Substitutions in a minibinder against a TetR-family regulator

The target was a TetR-family transcriptional regulator from Actinomycetes.

Target sequence: MSEATRRERLRAETERDILTQARALLTEKGRDSVTLRAIARELGITAPALYRYYDSREALLARLCEVVCEDLENTLGALLAEVPDTAPVDQQVYLVCRGFRRWALDHPQEFSLVFASTDGDYVAGREVAAPEEHVRDRFGRVFLEIAARLVASHPFPDEVPAGVSDLLHEDLAVYQQVLINQIEARGVRVDERTLDQAAIFHILQAWVRIYGHVALEVFGRFPFAVTNPEEMYDQMLAQLLGELGLRG

Starting binder sequence: MFFFTPYERDFFILMAIWRQEGRSEEGREAERALERLIRRGLESESEDARKFAAAALPIFEAVRRRQ

The predicted pose of the binder on its target:
Amino acid sequence: MSEATRRERLRAETERDILTQARALLTEKGRDSVTLRAIARELGITAPALYRYYDSREALLARLCEVVCEDLENTLGALLAEVPDTAPVDQQVYLVCRGFRRWALDHPQEFSLVFASTDGDYVAGREVAAPEEHVRDRFGRVFLEIAARLVASHPFPDEVPAGVSDLLHEDLAVYQQVLINQIEARGVRVDERTLDQAAIFHILQAWVRIYGHVALEVFGRFPFAVTNPEEMYDQMLAQLLGELGLRG
Amino acid sequence: MFFFTPYERDFFILMAIWRQEGRSEEGREAERALERLIRRGLESESEDARKFAAAALPIFEAVRRRQ
């Protein structure tokens, strides 16, 4: 075993320890508690030693976000693996969406870190992001797998709602290219006739409804008392699947 | 927006600013930033960025004609 290979293993172990401690702080004390100095203290290493792995708190939080997204993907992927690929698509959608809700409720600080952050959003006067900047987005892999199965197996509703303006149609065209890129990155070939603007509209609306319910529930922000949020969620999913032509 | 790269997200935010602000100074700044963003994407080594920018360009031009 080479010295370089041993050094790589030791670095990987230390990075894992840093991220494990960062996640423990996040879970127990919230995002603000996740600092390089706090982690160095818990691991018994110096702050300069830790700065060799992460040169800023923002870099650490970005990496922690990636780790949390991988955990969510693995959790949802494991649920989906318990059923055959040939299981009815509506069953697969229910399983993944219910798993997402349960994970978010069980991991509210991780959910907030991953889903509620506005870090990196454009603000006036800041230089636009470089087109080569890649964010590892592993969270969406299971949802993209379901989307690919939907595209391959079922016609979507064939129109966007009446009265949709030219401006929204223009946005849907750009969203379409983004989603095609993401699905093709998974090895599934699609084109704009298969994944048209109506399909894009319904996929985006589905995400808004799923995410919106889960976020309101996790943050306790429903505008009225909801005494059975699980049933409300399940009824929303049933309506959504009916709108997509998957169940009546 | 999780499904978007930071580059793609900036496009949608800048388009929203430009459509809302029109010919104001904020709108003119957003238009200039969009032009740079699209040019950089068309020239990018990333195939995904080039495809995005190619889809975005005619939309940007259509909005500019309406302003």

All structures and effects on binding were computed predictions, presumably reasonable but never measured.

The first mutant of the binder combined Asp10→Glu in helix 1 with Asp48→Asn and Phe52→Tyr in helix 3, and its predicted affinity fell. In the parent, Asp10 lay against the target's Tyr122 and hydrogen-bonded to the backbone of its Ala129. Asp48 met the target's Asn181, and Phe52 covered its Val174 and Val178. The mutant could not be placed reliably, and no single substitution could be blamed.

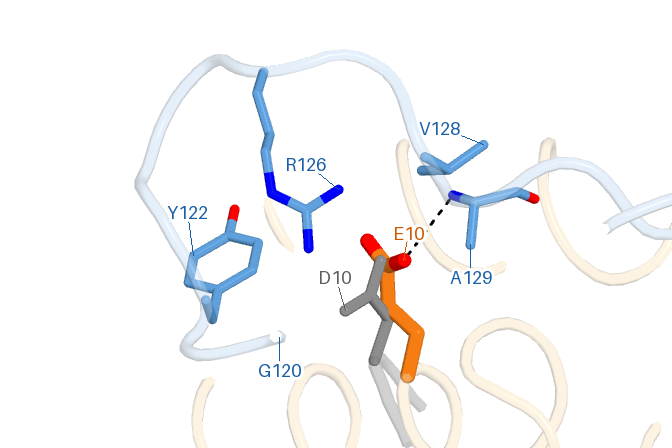
The binder's Asp10→Glu, with the old side chain in gray, the new one in orange, and target residues including Tyr122, Arg126 and Ala129 in blue. Here and below, any dashes link polar atoms that lie close in one sampled model; some don't hold up in repeat predictions, and the text doesn't count them.

Phe4→Leu, in the binder's N-terminal loop, improved predicted binding. Leucine kept the ring's contacts with the target's Tyr175 and Val178 and added a backbone hydrogen bond to its Arg138, while the binder's Phe3 gained contact with target Leu144. A smaller hydrophobic side chain may have let the loop settle more closely. This mutant became the parent.

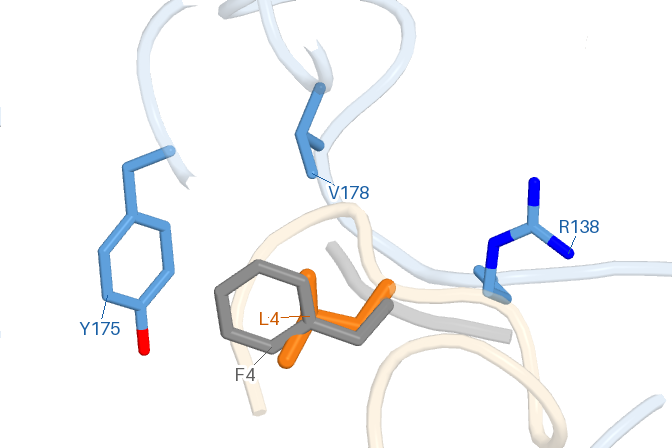
Phe4→Leu beside the target's Arg138, Tyr175 and Val178.

With Phe52→Glu in helix 3, predicted affinity fell sharply. The phenyl ring had rested on the target's Val174 and Val178, and the mutant had no dependable bound arrangement. Two valines offer a carboxylate nothing in exchange for the water it must shed, which probably made a charge costly here.

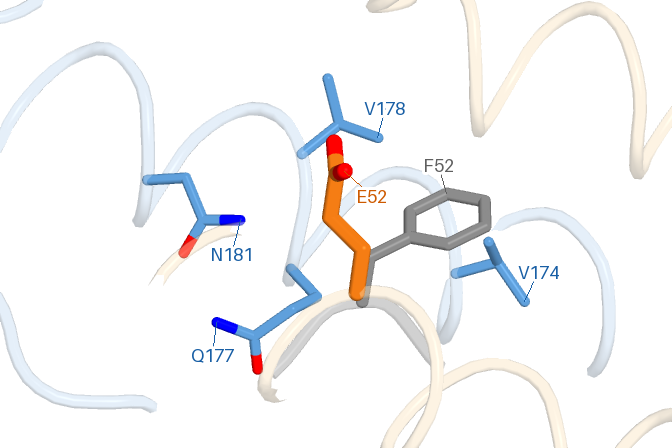
Phe52→Glu, laid onto the parent's pose, with the target's Val174, Gln177, Val178 and Asn181.

Leu37→Glu, in helix 2, gave a poorer predicted binder. Both side chains touched the target's Val128, but glutamate was presumably a less suitable partner for that nonpolar group. Elsewhere, the binder's Asp10 lost a salt bridge to target Arg126 and its Phe11 left target Val174, losses that new contacts apparently did not offset.

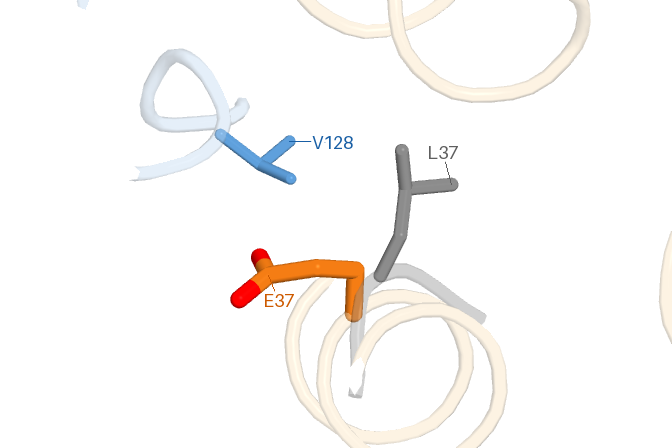
Leu37→Glu next to the target's Val128.

The mutant carrying Arg66→Lys, near the end of helix 3, came out behind in the prediction. Lysine preserved the salt bridge to the target's Glu170. The binder's Lys51 lost contact with target Gln177, while its N-terminal region gained contacts. These shifts did not clearly explain the result, although arginine's broader charged group may have paired better with the carboxylate.

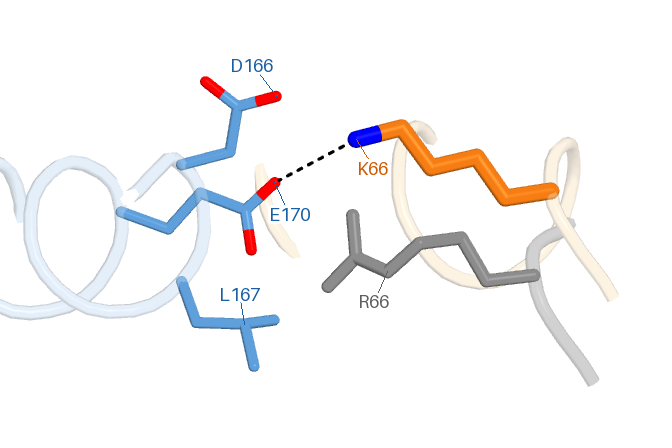
Arg66→Lys with the target's Asp166, Leu167 and Glu170.

Phe52→Trp reduced predicted binding. The indole still covered the target's Val174 and Val178 and also reached its Gln177, but the binder's Ala49 and Lys51 lost their respective contacts with target Pro131 and Gln177. The larger ring seemed to gain surface at its neighbors' expense.

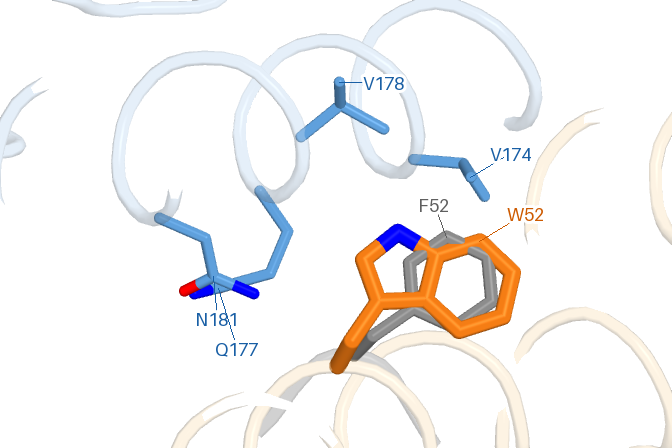
Phe52→Trp among the target's Val174, Gln177, Val178 and Asn181.

Phe12→Glu, in helix 1, made a far poorer predicted binder. The parent's ring lay against the target's Val174 and Tyr175, and no trustworthy complex emerged for the mutant. As at binder position 52, the likely cause was the exchange of a hydrophobic contact for a charge on a largely nonpolar patch. The target's nearby Asp171 may have added repulsion.

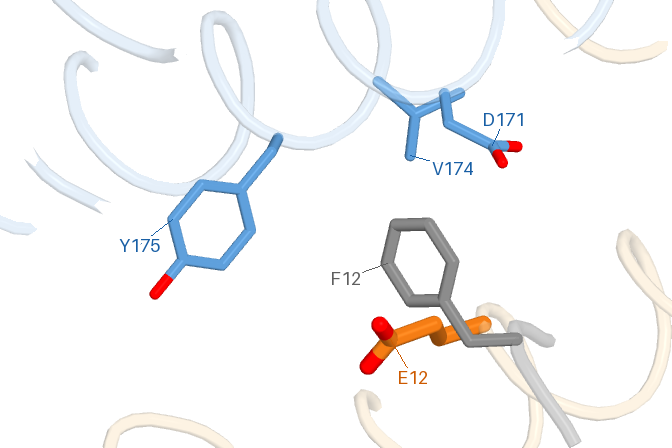
Phe12→Glu with the target's Asp171, Val174 and Tyr175.

Phe3→Ile in the N-terminal loop, Gly41→Leu in helix 2 and Ala55→Gln in helix 3 were made together, and predicted affinity dropped steeply. Phe3 had contacted the target's Gly140 and Leu144 and made a backbone hydrogen bond to its Gln182. Gly41 had grazed target Pro131, and Ala55 had sat against target Gln177. Enlarging two small residues could have crowded the interface, but the mutant's placement was uncertain and the three effects could not be separated.

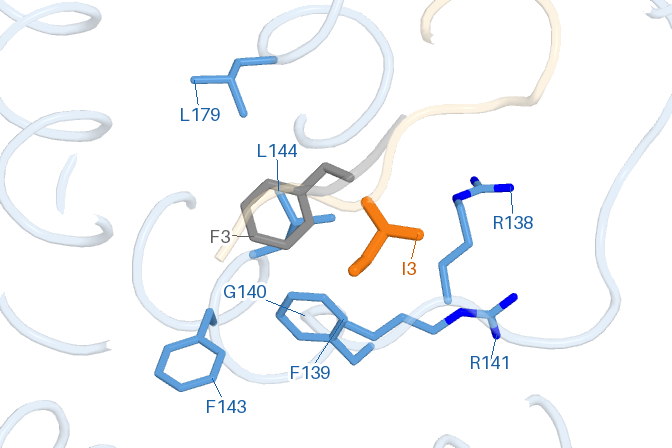
Phe3→Ile, laid onto the parent's pose, with target residues including Phe139, Gly140, Arg141 and Leu144.

With Phe11→Tyr in helix 1, predicted affinity rose greatly. Either ring contacted the target's Val174, and the new contacts lay elsewhere, between binder Met1 and target Trp207 and between binder Thr5 and target Val135. The hydroxyl may have suited a partly exposed position, but no hydrogen bond was identified for it, and the contacts did not account for so large a gain. This mutant, carrying Leu4 and Tyr11, became the parent.

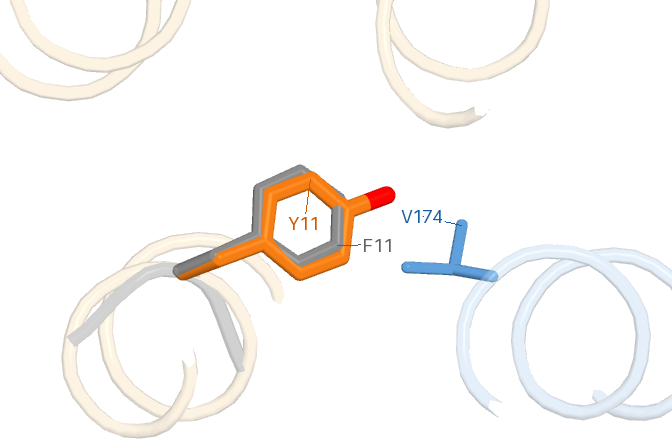
Phe11→Tyr beside the target's Val174.

Phe52→His came out behind the new parent in the prediction. Histidine retained contact with the target's Val174 but not its Val178. The binder's Ile59 also slipped from target Val174, and its Met1 from target Trp207. A smaller, more polar ring apparently covered the valine pair less well. Taken with the glutamate and tryptophan mutants, this suggested that both size and nonpolar character mattered.

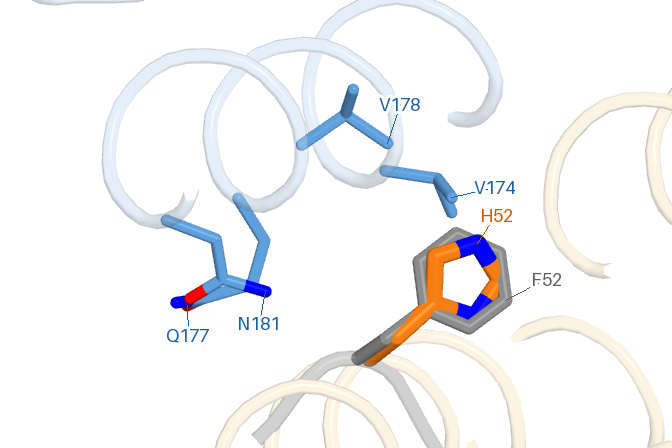
Phe52→His with the target's Val174, Gln177, Val178 and Asn181.

Ala56→Thr, in helix 3, lowered predicted affinity. Alanine had only brushed the target's Val174, whereas threonine pressed against it. However, the binder's Ile59 lost that same valine, its Ala49 lost target Pro131, and its Met1 lost target Trp207. A β-branched residue is bulkier than alanine and less favorable in a helix, and either property could have disturbed the seating of helix 3.

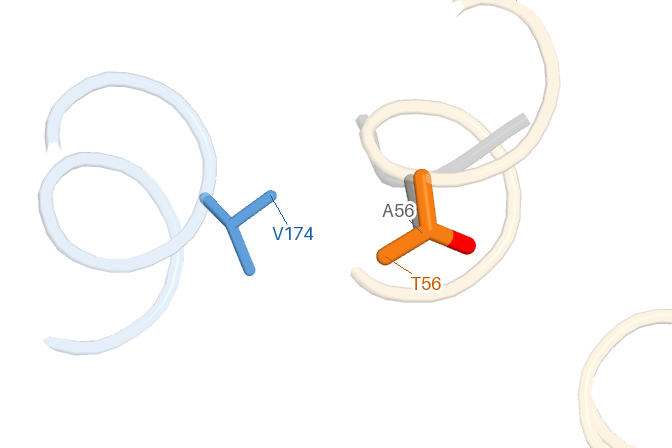
Ala56→Thr next to the target's Val174.

Further along helix 3, Val63→Asn left predicted binding essentially unchanged. Valine had made glancing contact with the target's Glu170, and asparagine made a similarly faint one with its Leu167. The position seemed peripheral enough to accept a polar group. The binder's Ile59 again lost target Val174, so that loss alone was unlikely to explain the preceding two results. The parent was retained.

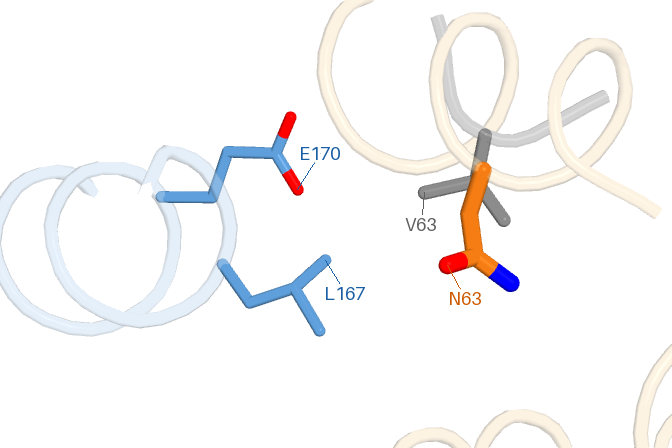
Val63→Asn near the target's Leu167 and Glu170.

A mutant combining Phe3→Leu, Tyr11→Met and Glu45→His fell far behind in the prediction. In the parent, Phe3 lay against the target's Phe139, Gly140, Leu144 and Gln182, and Tyr11 against its Val174. Glu45, in the loop after helix 2, scarcely reached target Glu132. Given the earlier sensitivity of binder position 11, removing its ring was a plausible cause, but the mutant had no reliable docked structure and that substitution was never made alone.

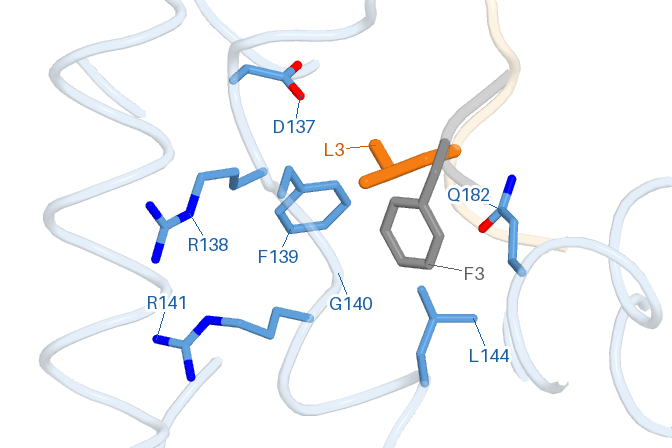
Phe3→Leu, laid onto the parent's pose, with target residues including Phe139, Gly140, Leu144 and Gln182.

Phe3→Val and Leu4→Ile in the N-terminal loop, together with Arg9→Lys in helix 1, gave a better predicted binder. Val3 kept the target's Gly140 and Leu144 and added its Arg141, giving up its Phe139 and Gln182. Ile4 only skimmed target Val135 and Val178, whereas leucine had rested on target Tyr175 and Val178. Lys9 maintained the salt bridge to target Asp121. Elsewhere, the binder's Tyr7 gained target Ala129 and its Met1 lost target Trp207. No substitution could be credited alone, but an aromatic ring at binder position 3 was evidently dispensable in this combination. All three passed into the new parent.

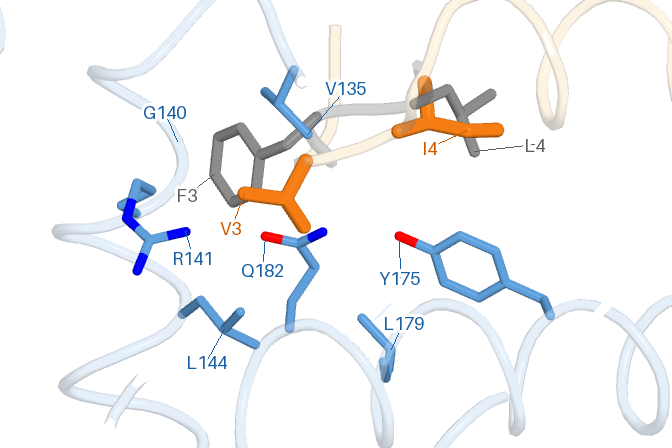
Phe3→Val and Leu4→Ile with target residues including Val135, Gly140, Arg141, Leu144 and Tyr175.

Asp10→Phe, in helix 1, greatly reduced predicted binding. The ring lay on the target's Val128 and Ala129, but it lacked aspartate's contact with target Tyr122 and its hydrogen bond to the Ala129 backbone. The binder's Pro6 and Tyr7 also lost target Glu133 and Ala129, respectively. Nonpolar bulk apparently could not replace a directional polar bond to this target loop.

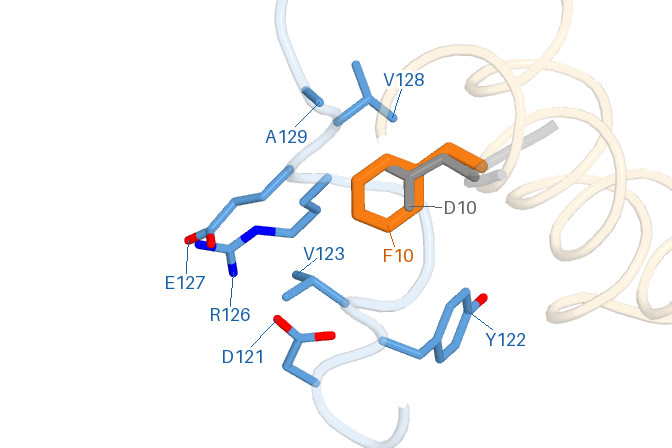
Asp10→Phe with target residues including Tyr122, Arg126, Val128 and Ala129.

After Arg40→Glu in helix 2, predicted affinity fell a long way. In the parent, arginine only lightly touched the target's Glu127, Val128 and Pro131, although it had formed a salt bridge with that glutamate in the starting design. The new side chain sat against target Pro131, so lost packing was a poor explanation. More probably, the charge reversal was unfavorable beside a target loop bearing Glu127, Glu132 and Glu133.

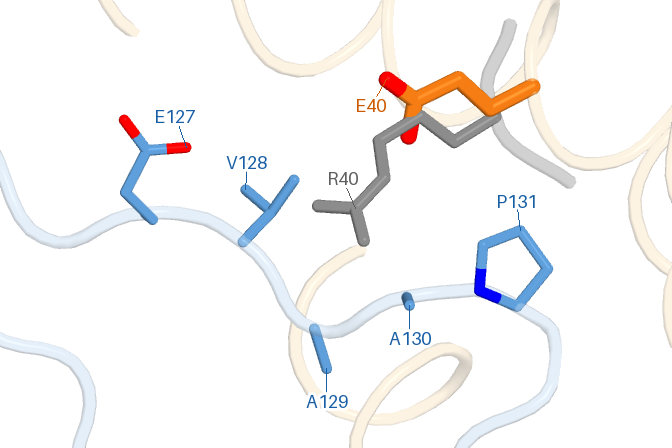
Arg40→Glu alongside the target's loop from Glu127 to Pro131.

The best design overall differed from the start by Phe3→Val, Phe4→Ile, Arg9→Lys and Phe11→Tyr. It was a far better predicted binder than the starting design, and its interface was modelled with confidence.

Final binder sequence: MFVITPYEKDYFILMAIWRQEGRSEEGREAERALERLIRRGLESESEDARKFAAAALPIFEAVRRRQ

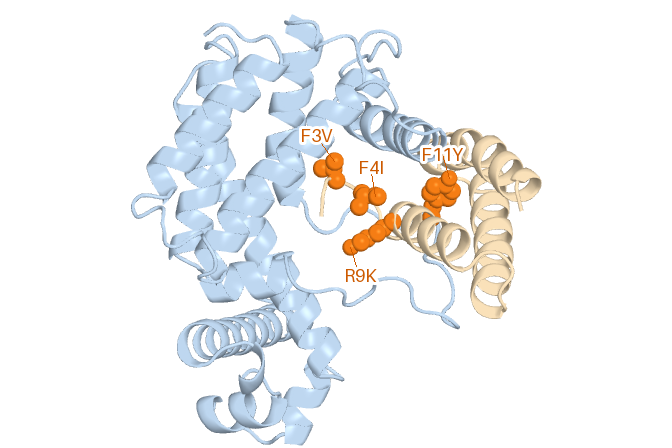
The whole final complex, with the target in pale blue, the binder in pale orange and the side chains that differ from the start as orange spheres.

The predictions favored a binder that covered the target's Val174, Tyr175 and Val178 with well-fitted aromatic rings: tyrosine at binder position 11 and phenylalanine at 12 and 52, with a small alanine nearby at 56. In the binder's N-terminal loop, they favored aliphatic residues, with Val3 and Ile4 doing best as a set with Lys9, which paired with target Asp121. Along the target's long loop, they preferred the binder's Asp10 for its hydrogen bond to the backbone, Leu37 for nonpolar contact and Arg40 near the acidic residues. Arginine was also preferred to lysine at binder position 66, opposite target Glu170, while position 63 tolerated a polar replacement.

Among single substitutions, the predictions weighed most heavily against glutamate at binder positions 12, 40 and 52 and against phenylalanine at 10. They also disfavored extra bulk at 52 and 56, even where the larger side chain itself touched more of the target.